# Mutating a minibinder against a Plasmodium ovale trafficking protein

The target is the putative trafficking protein particle complex subunit 2-like protein of Plasmodium ovale.

Target sequence: MSIMSICYLGEDDEILFFHSREENDEIASRFATYSTLNNIKKLMETNNKKGSEKRHDPYLGYVGINLSLFSSYKNYAYVIKIINFKIILTVDDSKNKYTDDILKSIFIKLHRIYADTVCNPFYEEHLGNESFLKKIKKVIETS

Starting binder: SKERRRKRRRKIIRFLKHYLEFIEEEQKDEVAFYRKQGMEAQAEKVDKEYENKKKLTKKMIEELESQ

Modelled complex:
């Protein structure tokens, strides 16, 4: 199985939601997240300098290796620049399964899941409920 | 706290306003894709689904702003 973790980060780089397939090390996960955030910021600065006429594709792509327990996982990022909303996928790509098109499709699903969750009038707690976690686990399962 | 809830509400409003722009572009692309394939019934279905989603999103923004 190939998606190892999913992290949603808000406007102030706060962790809105984190789920990892492997139970355990919240401290190591936080360090990996901060390292990835630094790589994202550097890559976005490089892209801004190109002066591209079209910069609203949120898919940033590969943003470095996750240096957790097994150190062979790749990090991918999806960033909505104007509101600094971010999703980070940590992926075991040992079988070269994940193309950019596949990853973009996964990120779009995750983006929609978040939007649907905050649009739900029956939830006062946006990301702490079982329904959101179930949807995230389903994406991991089917990807 | 009251101030933390207000700040979170503002962030959600900003997110949803940008999300409207995002799904408008997705709607345009997806409808064009199906029409290019000659799939008019599917294009109309997708277009209606996006319109409903935009209406729901706008309604939620209005609710949050009224608080």
């Amino acid at each position: 199985m190939s998606i190892m973790s999913i992290c949603y980060l808000g406007e102030d780089d706060e962790i809105l939601f984190f789920h990892s397939r492997e139970e355990n090390d919240e401290i190591a996960s936080r360090f990996a997240t901060y390292s990835t955030l630094n790589n994202i910021k550097k890559l976005m600065e490089t892209n801004n300098k190109k002066g591209s006429e079209k910069r609203h594709d949120p898919y940033l792509g590969y943003v470095g290796i996750n240096l957790s327990l097994f150190s062979s996982y790749k990090n991918y990022a999806y960033v909505i620049k104007i509101i600094n909303f971010k999703i980070i996928l940590t992926v075991d790509d040992s079988k070269n399964k994940y193309t950019d098109d596949i990853l973009k499709s996964i990120f779009i699903k995750l983006h929609r899941i978040y939007a649907d969750t905050v649009c739900n009038p029956f939830y006062e707690e946006h990301l702490g409920n079982e329904s959101f976690l179930k949807k995230i686990k389903k994406v991991i399962e089917t990807s | 706290s009251k101030e933390r809830r207000r700040k979170r509400r503002r962030k959600i409003i900003r997110f949803l306003k940008h999300y409207l722009e995002f799904i408008e572009e997705e709607q345009k692309d997806e409808v064009a894709f199906y029409r290019k394939q000659g799939m008019e019934a599917q294009a109309e279905k997708v277009d209606k689904e996006y319109e409903n989603k935009k209406k729901l999103t706008k309604k939620m923004i209005e609710e949050l702003e009224s608080q």

All structures and binding outcomes here are computed predictions, not measurements.

## Helix 1 and the target's hydrophobic patch

Does the I12S variant outperform the starting design? No, it is predicted to bind far worse. The binder's Ile12 rests against the target's Val118, and with serine no reliable complex emerges. A small, polar side chain probably leaves that valine poorly covered.

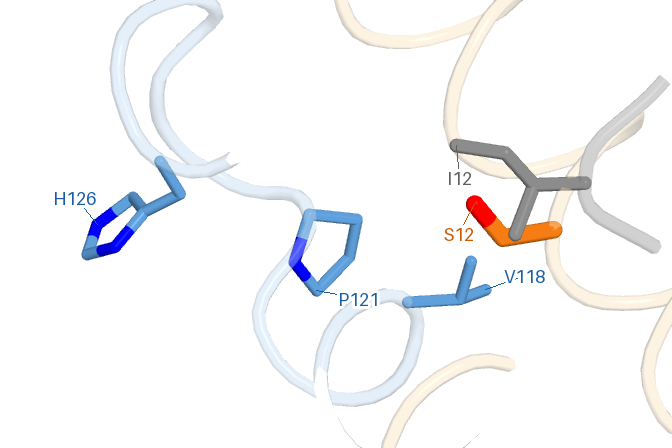
I12S near the target's Val118, Pro121 and His126, with the old side chain in gray, the new one in orange and target residues in blue. Throughout, dashed lines are the polar contacts of just the one model drawn; the text follows the consensus of the predictions, so the two can differ.

In which direction does F15M push predicted binding? Sharply downward. The binder's Phe15 nestles among the target's Ile83, Phe85, His111, Tyr114, Ala115 and Val118. Methionine is also hydrophobic but yields no dependable pose, suggesting that the pocket needs the shape of a flat ring.

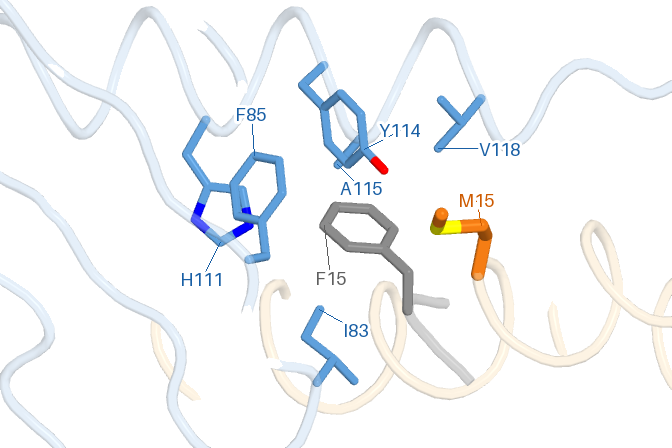
F15M among the target's Ile83, Phe85, His111, Tyr114, Ala115 and Val118.

Is modelled binding tighter, looser or the same with H18W/M60L? Much looser. The binder's His18 lies against the target's Ile82 and Ile83, while Met60, on helix 2, meets Cys119 and Pro121. The variant cannot be placed with confidence, and either mutation could be responsible.

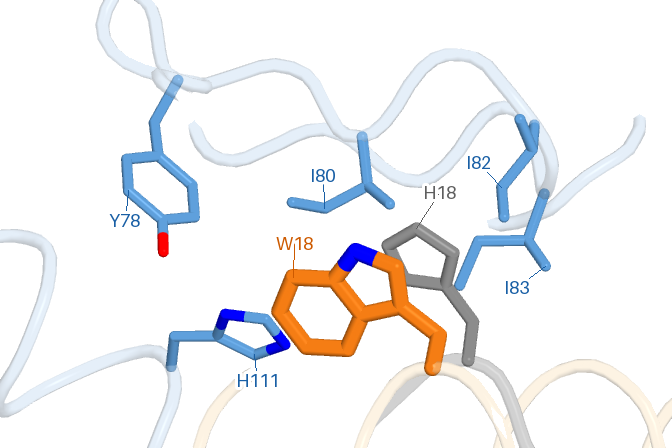
H18W near the target's Tyr78, Ile80, Ile82, Ile83 and His111.

How would you characterise the effect of R14Q/H18N? It is strongly unfavourable in the prediction. Neutral glutamine cannot reproduce the salt bridge from the binder's Arg14 to the target's Glu11, and asparagine offers Ile82 and Ile83 less surface than histidine. With the pose uncertain, their shares of the loss are unknown.

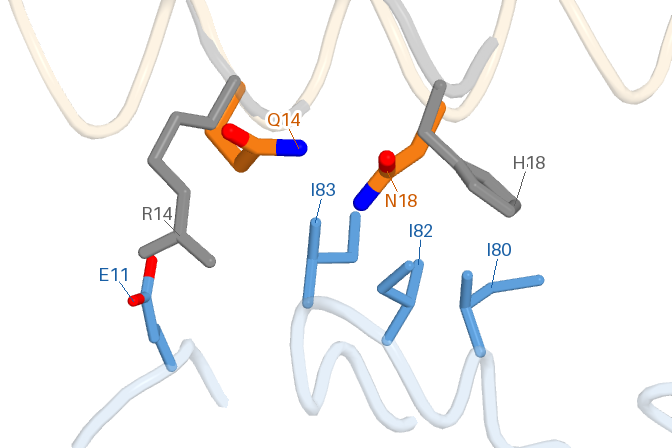
R14Q/H18N overlaid on the earlier pose, near the target's Glu11, Ile80, Ile82 and Ile83.

Is binding lost with F15Y/H18N? Yes, predicted binding declines steeply, and no clear docking remains. Tyrosine would bring a hydroxyl into the largely nonpolar pocket around the binder's Phe15. However, His18 changes too, so this step cannot convict tyrosine.

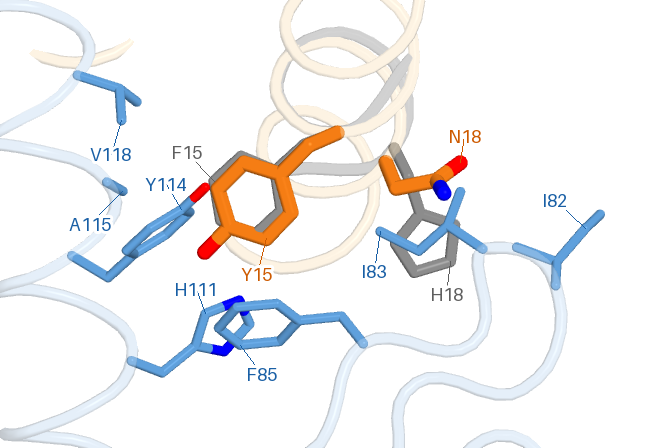
F15Y/H18N overlaid on the earlier pose, near the target's Ile82, Ile83, Phe85, His111 and Tyr114.

## Along the target helix from Ile108 to Cys119

Does E26R leave the binder better or worse off? Better, by prediction. The binder's Glu26, on helix 1, forms a salt bridge with the target's Arg112. Arginine gives that up and sits near a like charge, but packs against Ile108. The new nonpolar contact may outweigh the electrostatic cost. The working design now carries E26R.

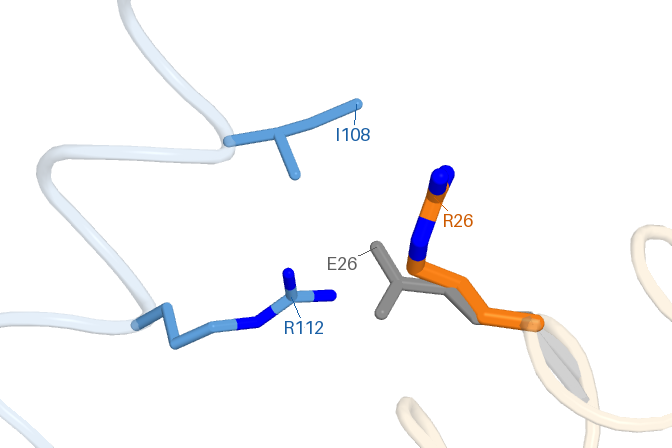
E26R beside the target's Ile108 and Arg112.

Does R14W/Y19F outperform the working design? No, its computed binding falls far short. The binder's Arg14 pairs with the target's Glu11 and leans on Ile83, while Tyr19 covers His111 and Ala115. This step removes both a charge and a hydroxyl, and the unresolved complex does not show which matters more.

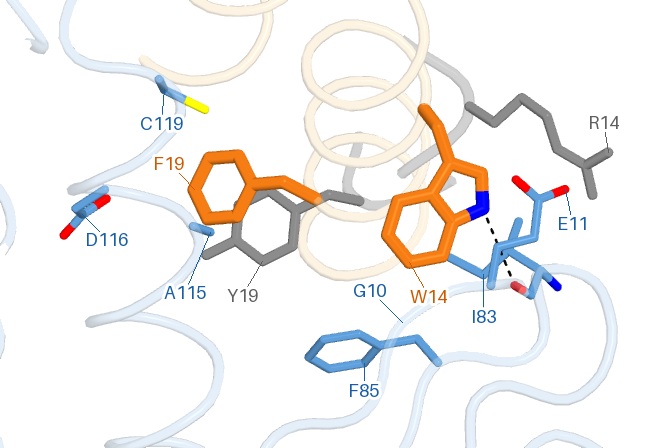
R14W/Y19F near the target's Glu11, Ile83, Phe85, Ala115 and Asp116.

Which way does Y19L move predicted binding? Far downward, leaving no trustworthy pose. Leucine is shorter than the binder's Tyr19 and lacks both ring and hydroxyl, so it probably cannot cover the target's His111 and Ala115 as well.

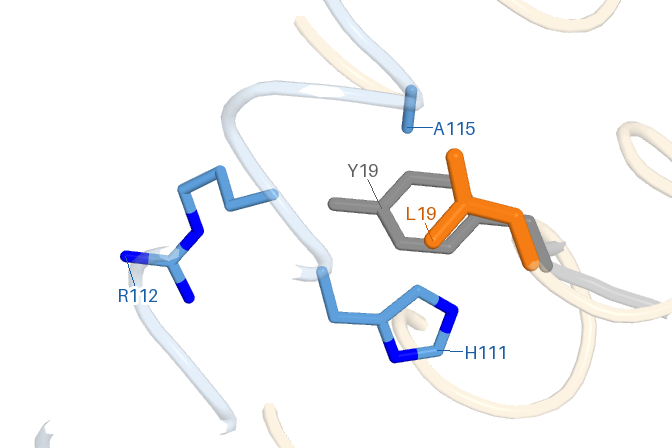
Y19L overlaid on the earlier pose, near the target's His111, Arg112 and Ala115.

What is the verdict on R8H/F22L: tighter, looser or the same? Much looser in the model. The binder's Arg8 packs against and hydrogen-bonds to the target's Tyr123, and Phe22 sits against Pro58 and His111. Both replacements have less reach, but the docking is too uncertain to single out either.

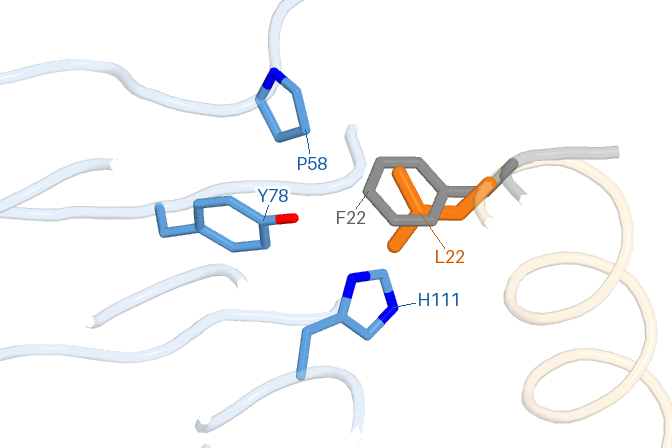
F22L overlaid on the earlier pose, near the target's Pro58, Tyr78 and His111.

What effect does M60E have? A very unfavourable one on predicted binding, with no settled pose. The binder's Met60 touches the target's Cys119 at the end of a helix. Backbone carbonyls tend to be exposed at such ends, and they could repel a glutamate.

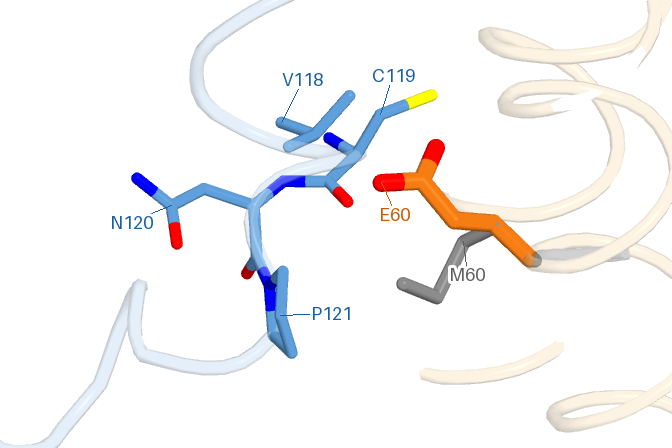
M60E overlaid on the earlier pose, near the target's Val118, Cys119, Asn120 and Pro121.

Is binding lost with H18N alone? Yes, it is expected to weaken greatly, and the binder finds no convincing position. In this working design, the packing of His18 on the target's Ile82 and Ile83 seems hard to spare. H18N may therefore account for the losses in both earlier pairs containing it.

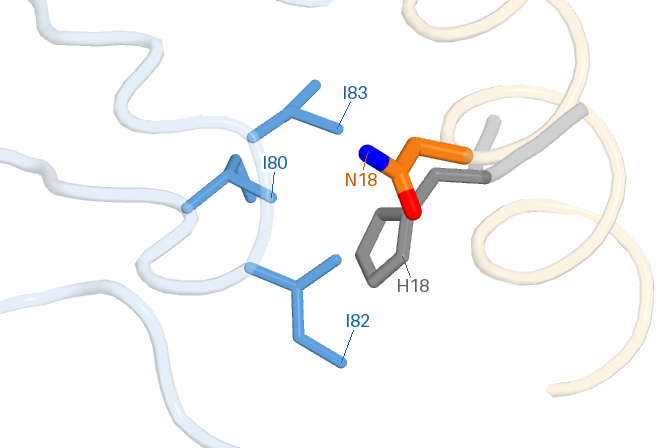
H18N overlaid on the earlier pose, near the target's Ile80, Ile82 and Ile83.

Does F15R make predicted binding better or worse? Far worse, and the binding mode becomes unclear. Replacing the binder's Phe15 with arginine would bury a charge among the target's Ile83, Phe85 and Val118. Like methionine, it also lacks the ring that seems to fit here.

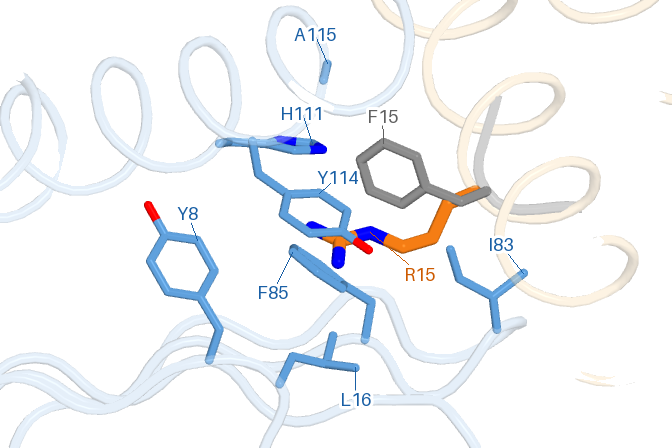
F15R overlaid on the earlier pose, near the target's Ile83, Phe85, His111, Tyr114 and Ala115.

Is it correct that F22Y outperforms the working design? No, it underperforms badly in the prediction, without a credible pose. Only a hydroxyl is added to the binder's Phe22, so its site against the target's Pro58 and His111 may lack room or a partner for that group.

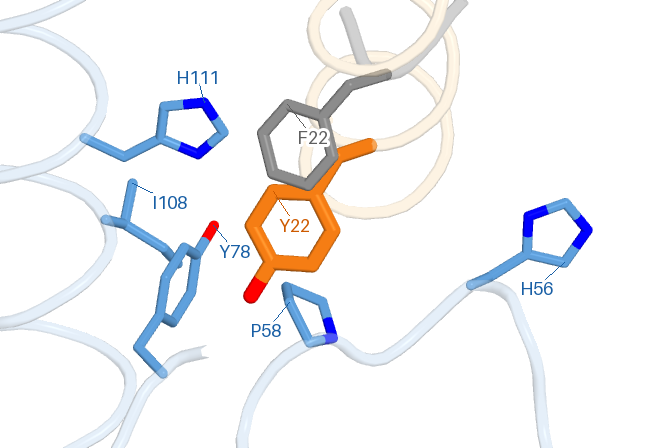
F22Y near the target's His56, Pro58, Tyr78, Ile108 and His111.

## Helix 2 and the target from Arg112 to Glu124

In which direction does L56K push predicted binding? Upward. The binder's Leu56, on helix 2, packs against the target's Cys119, whereas lysine only grazes it. These contacts do not explain the gain, although a positive charge may suit the neighbourhood of the target's Asp116. L56K joins the working design.

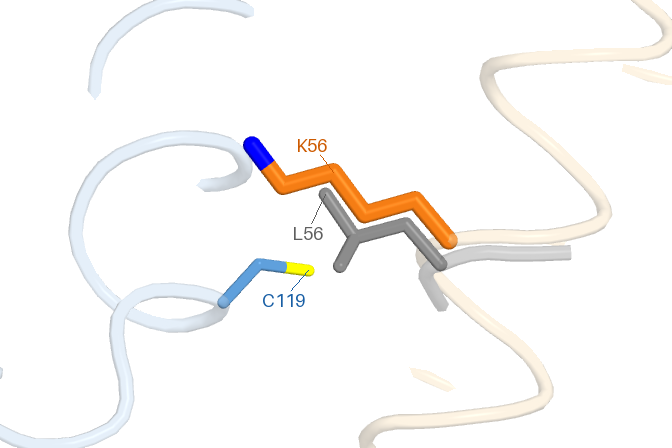
L56K beside the target's Cys119.

Does K53R/E63L give tighter, looser or unchanged binding? Tighter, as modelled. The binder's Arg53 keeps the salt bridge that Lys53 makes with the target's Asp116 and also packs against Arg112, despite their like charges. Leu63 brushes Pro121, where Glu63 has no lasting contact, and the binder's Phe22 now reaches Ile108. The extra packing may help, but neither mutation can claim the credit alone. Both are kept.

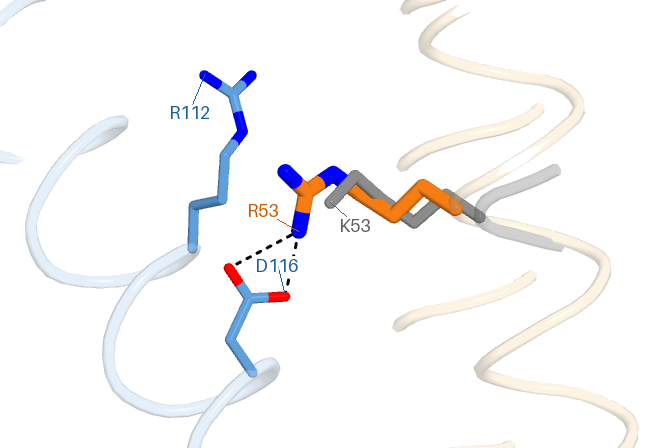
K53R beside the target's Arg112 and Asp116.

How would you describe the effect of R8L? Neutral: predicted binding is about the same. The binder's Arg8, on helix 1, now only skims the target's Tyr123 and Glu124. Leucine packs on Tyr123, and the binder's Arg14 picks up contact with Ile83, without evident benefit. The working design keeps Arg8.

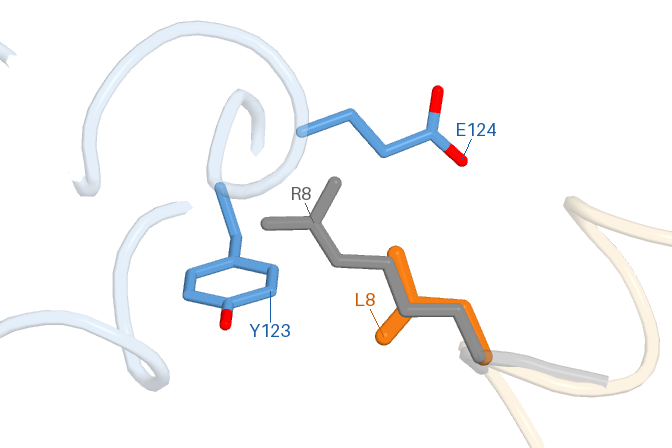
R8L near the target's Tyr123 and Glu124.

Is binding lost with H18N/M60R? No, it is predicted to improve. The binder's Asn18 retains contact with the target's Ile83 but lets go of Ile82. Arg60 loses methionine's contact with Pro121, stays on Cys119 and hydrogen-bonds to the backbone of Val118, a bond that glutamate could not donate.

Since H18N alone fares badly earlier, M60R is a tempting explanation. But it is never tested alone, and helix 2 has since changed in ways that may make His18 dispensable. Both mutations enter the working design.

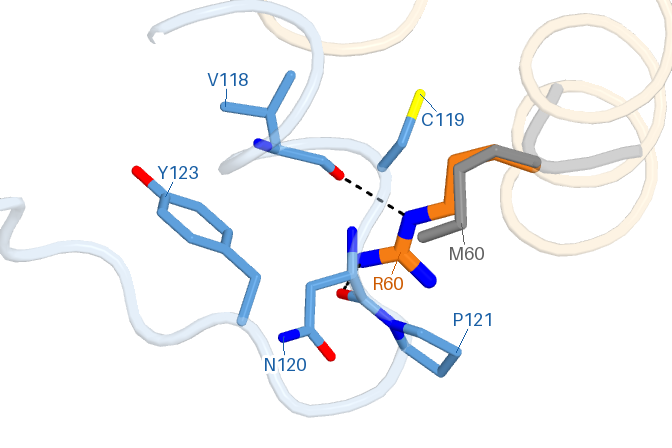
M60R near the target's Val118, Cys119, Asn120, Pro121 and Tyr123.

## The start of helix 1 and the acidic loops

Does K11R leave predicted binding better or worse? Neither; it looks about equal. The binder's Lys11 forms salt bridges with the target's Asp12 and Glu14. Arginine keeps only the Glu14 bridge, but packs on the target's Glu11 and Leu16 and hydrogen-bonds to Tyr114. The exchange appears to balance out, and Lys11 stays.

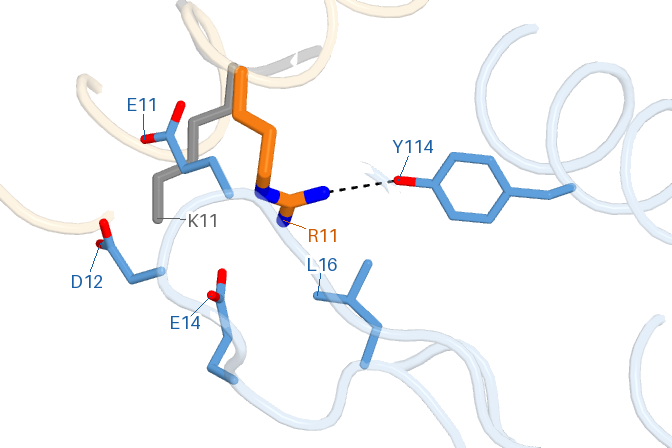
K11R among the target's Glu11, Asp12, Glu14, Leu16 and Tyr114.

Does R8K outperform the working design? No, the two are predicted to be on par. The binder's Arg8 now packs against and forms a salt bridge with the target's Glu125, while lysine makes only glancing contact with Glu124. As with leucine, little changes, suggesting that these shifting loop contacts contribute little. Arg8 stays.

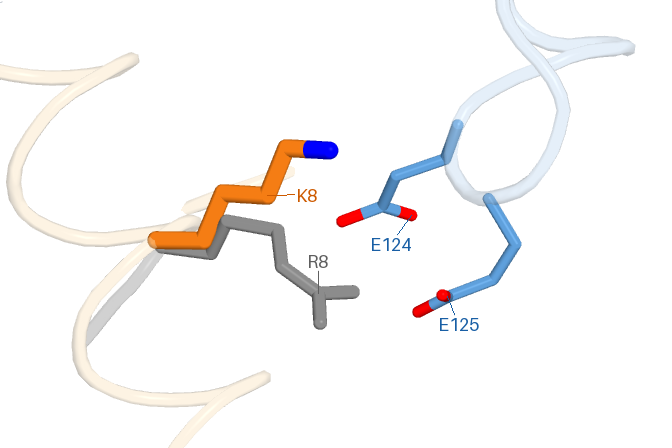
R8K near the target's Glu124 and Glu125.

## The whole interface

The best design carries H18N/E26R/K53R/L56K/M60R/E63L. It is predicted to bind far better than the starting design, with a confidently modelled interface.

Final binder: SKERRRKRRRKIIRFLKNYLEFIEERQKDEVAFYRKQGMEAQAEKVDKEYENRKKKTKKRIELLESQ

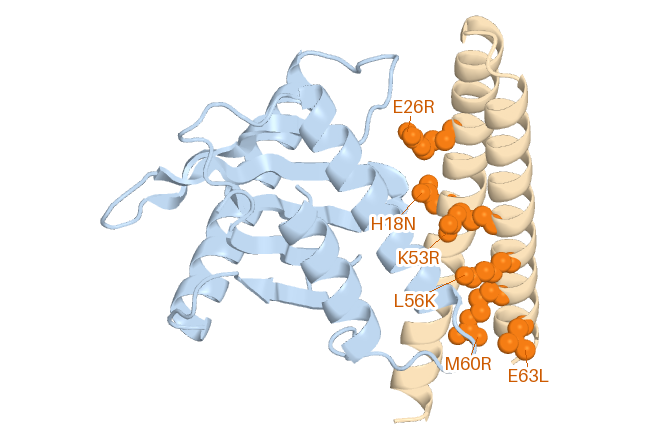
The final complex, with the target in pale blue, the binder in pale orange and side chains that differ from the start as orange spheres.

The predictions favour a hydrophobic, largely aromatic face on helix 1. The binder's Phe15 fills the central pocket, Tyr19 covers the target's His111 and Ala115, and Phe22 meets Pro58, Ile108 and His111. The binder's Ile12 and Leu16 rest on Val118.

Around that core, they favour long, positively charged side chains. The binder's Lys11 and Arg14 pair with the target's Glu11–Glu14 loop, with arginine serving equally at position 11, and Arg26 lies against Ile108. On helix 2, Arg53 and Lys56 both form salt bridges with Asp116 in the final model, while Arg60 bonds to the Val118 backbone. Position 8 accepts arginine, lysine or leucine.

The predictions argue against serine at binder position 12, methionine or arginine at 15, leucine at 19, tyrosine at 22 and glutamate at 60. At position 18 they favour keeping histidine unless the accompanying changes on helix 2 are present, the only setting in which asparagine fares well.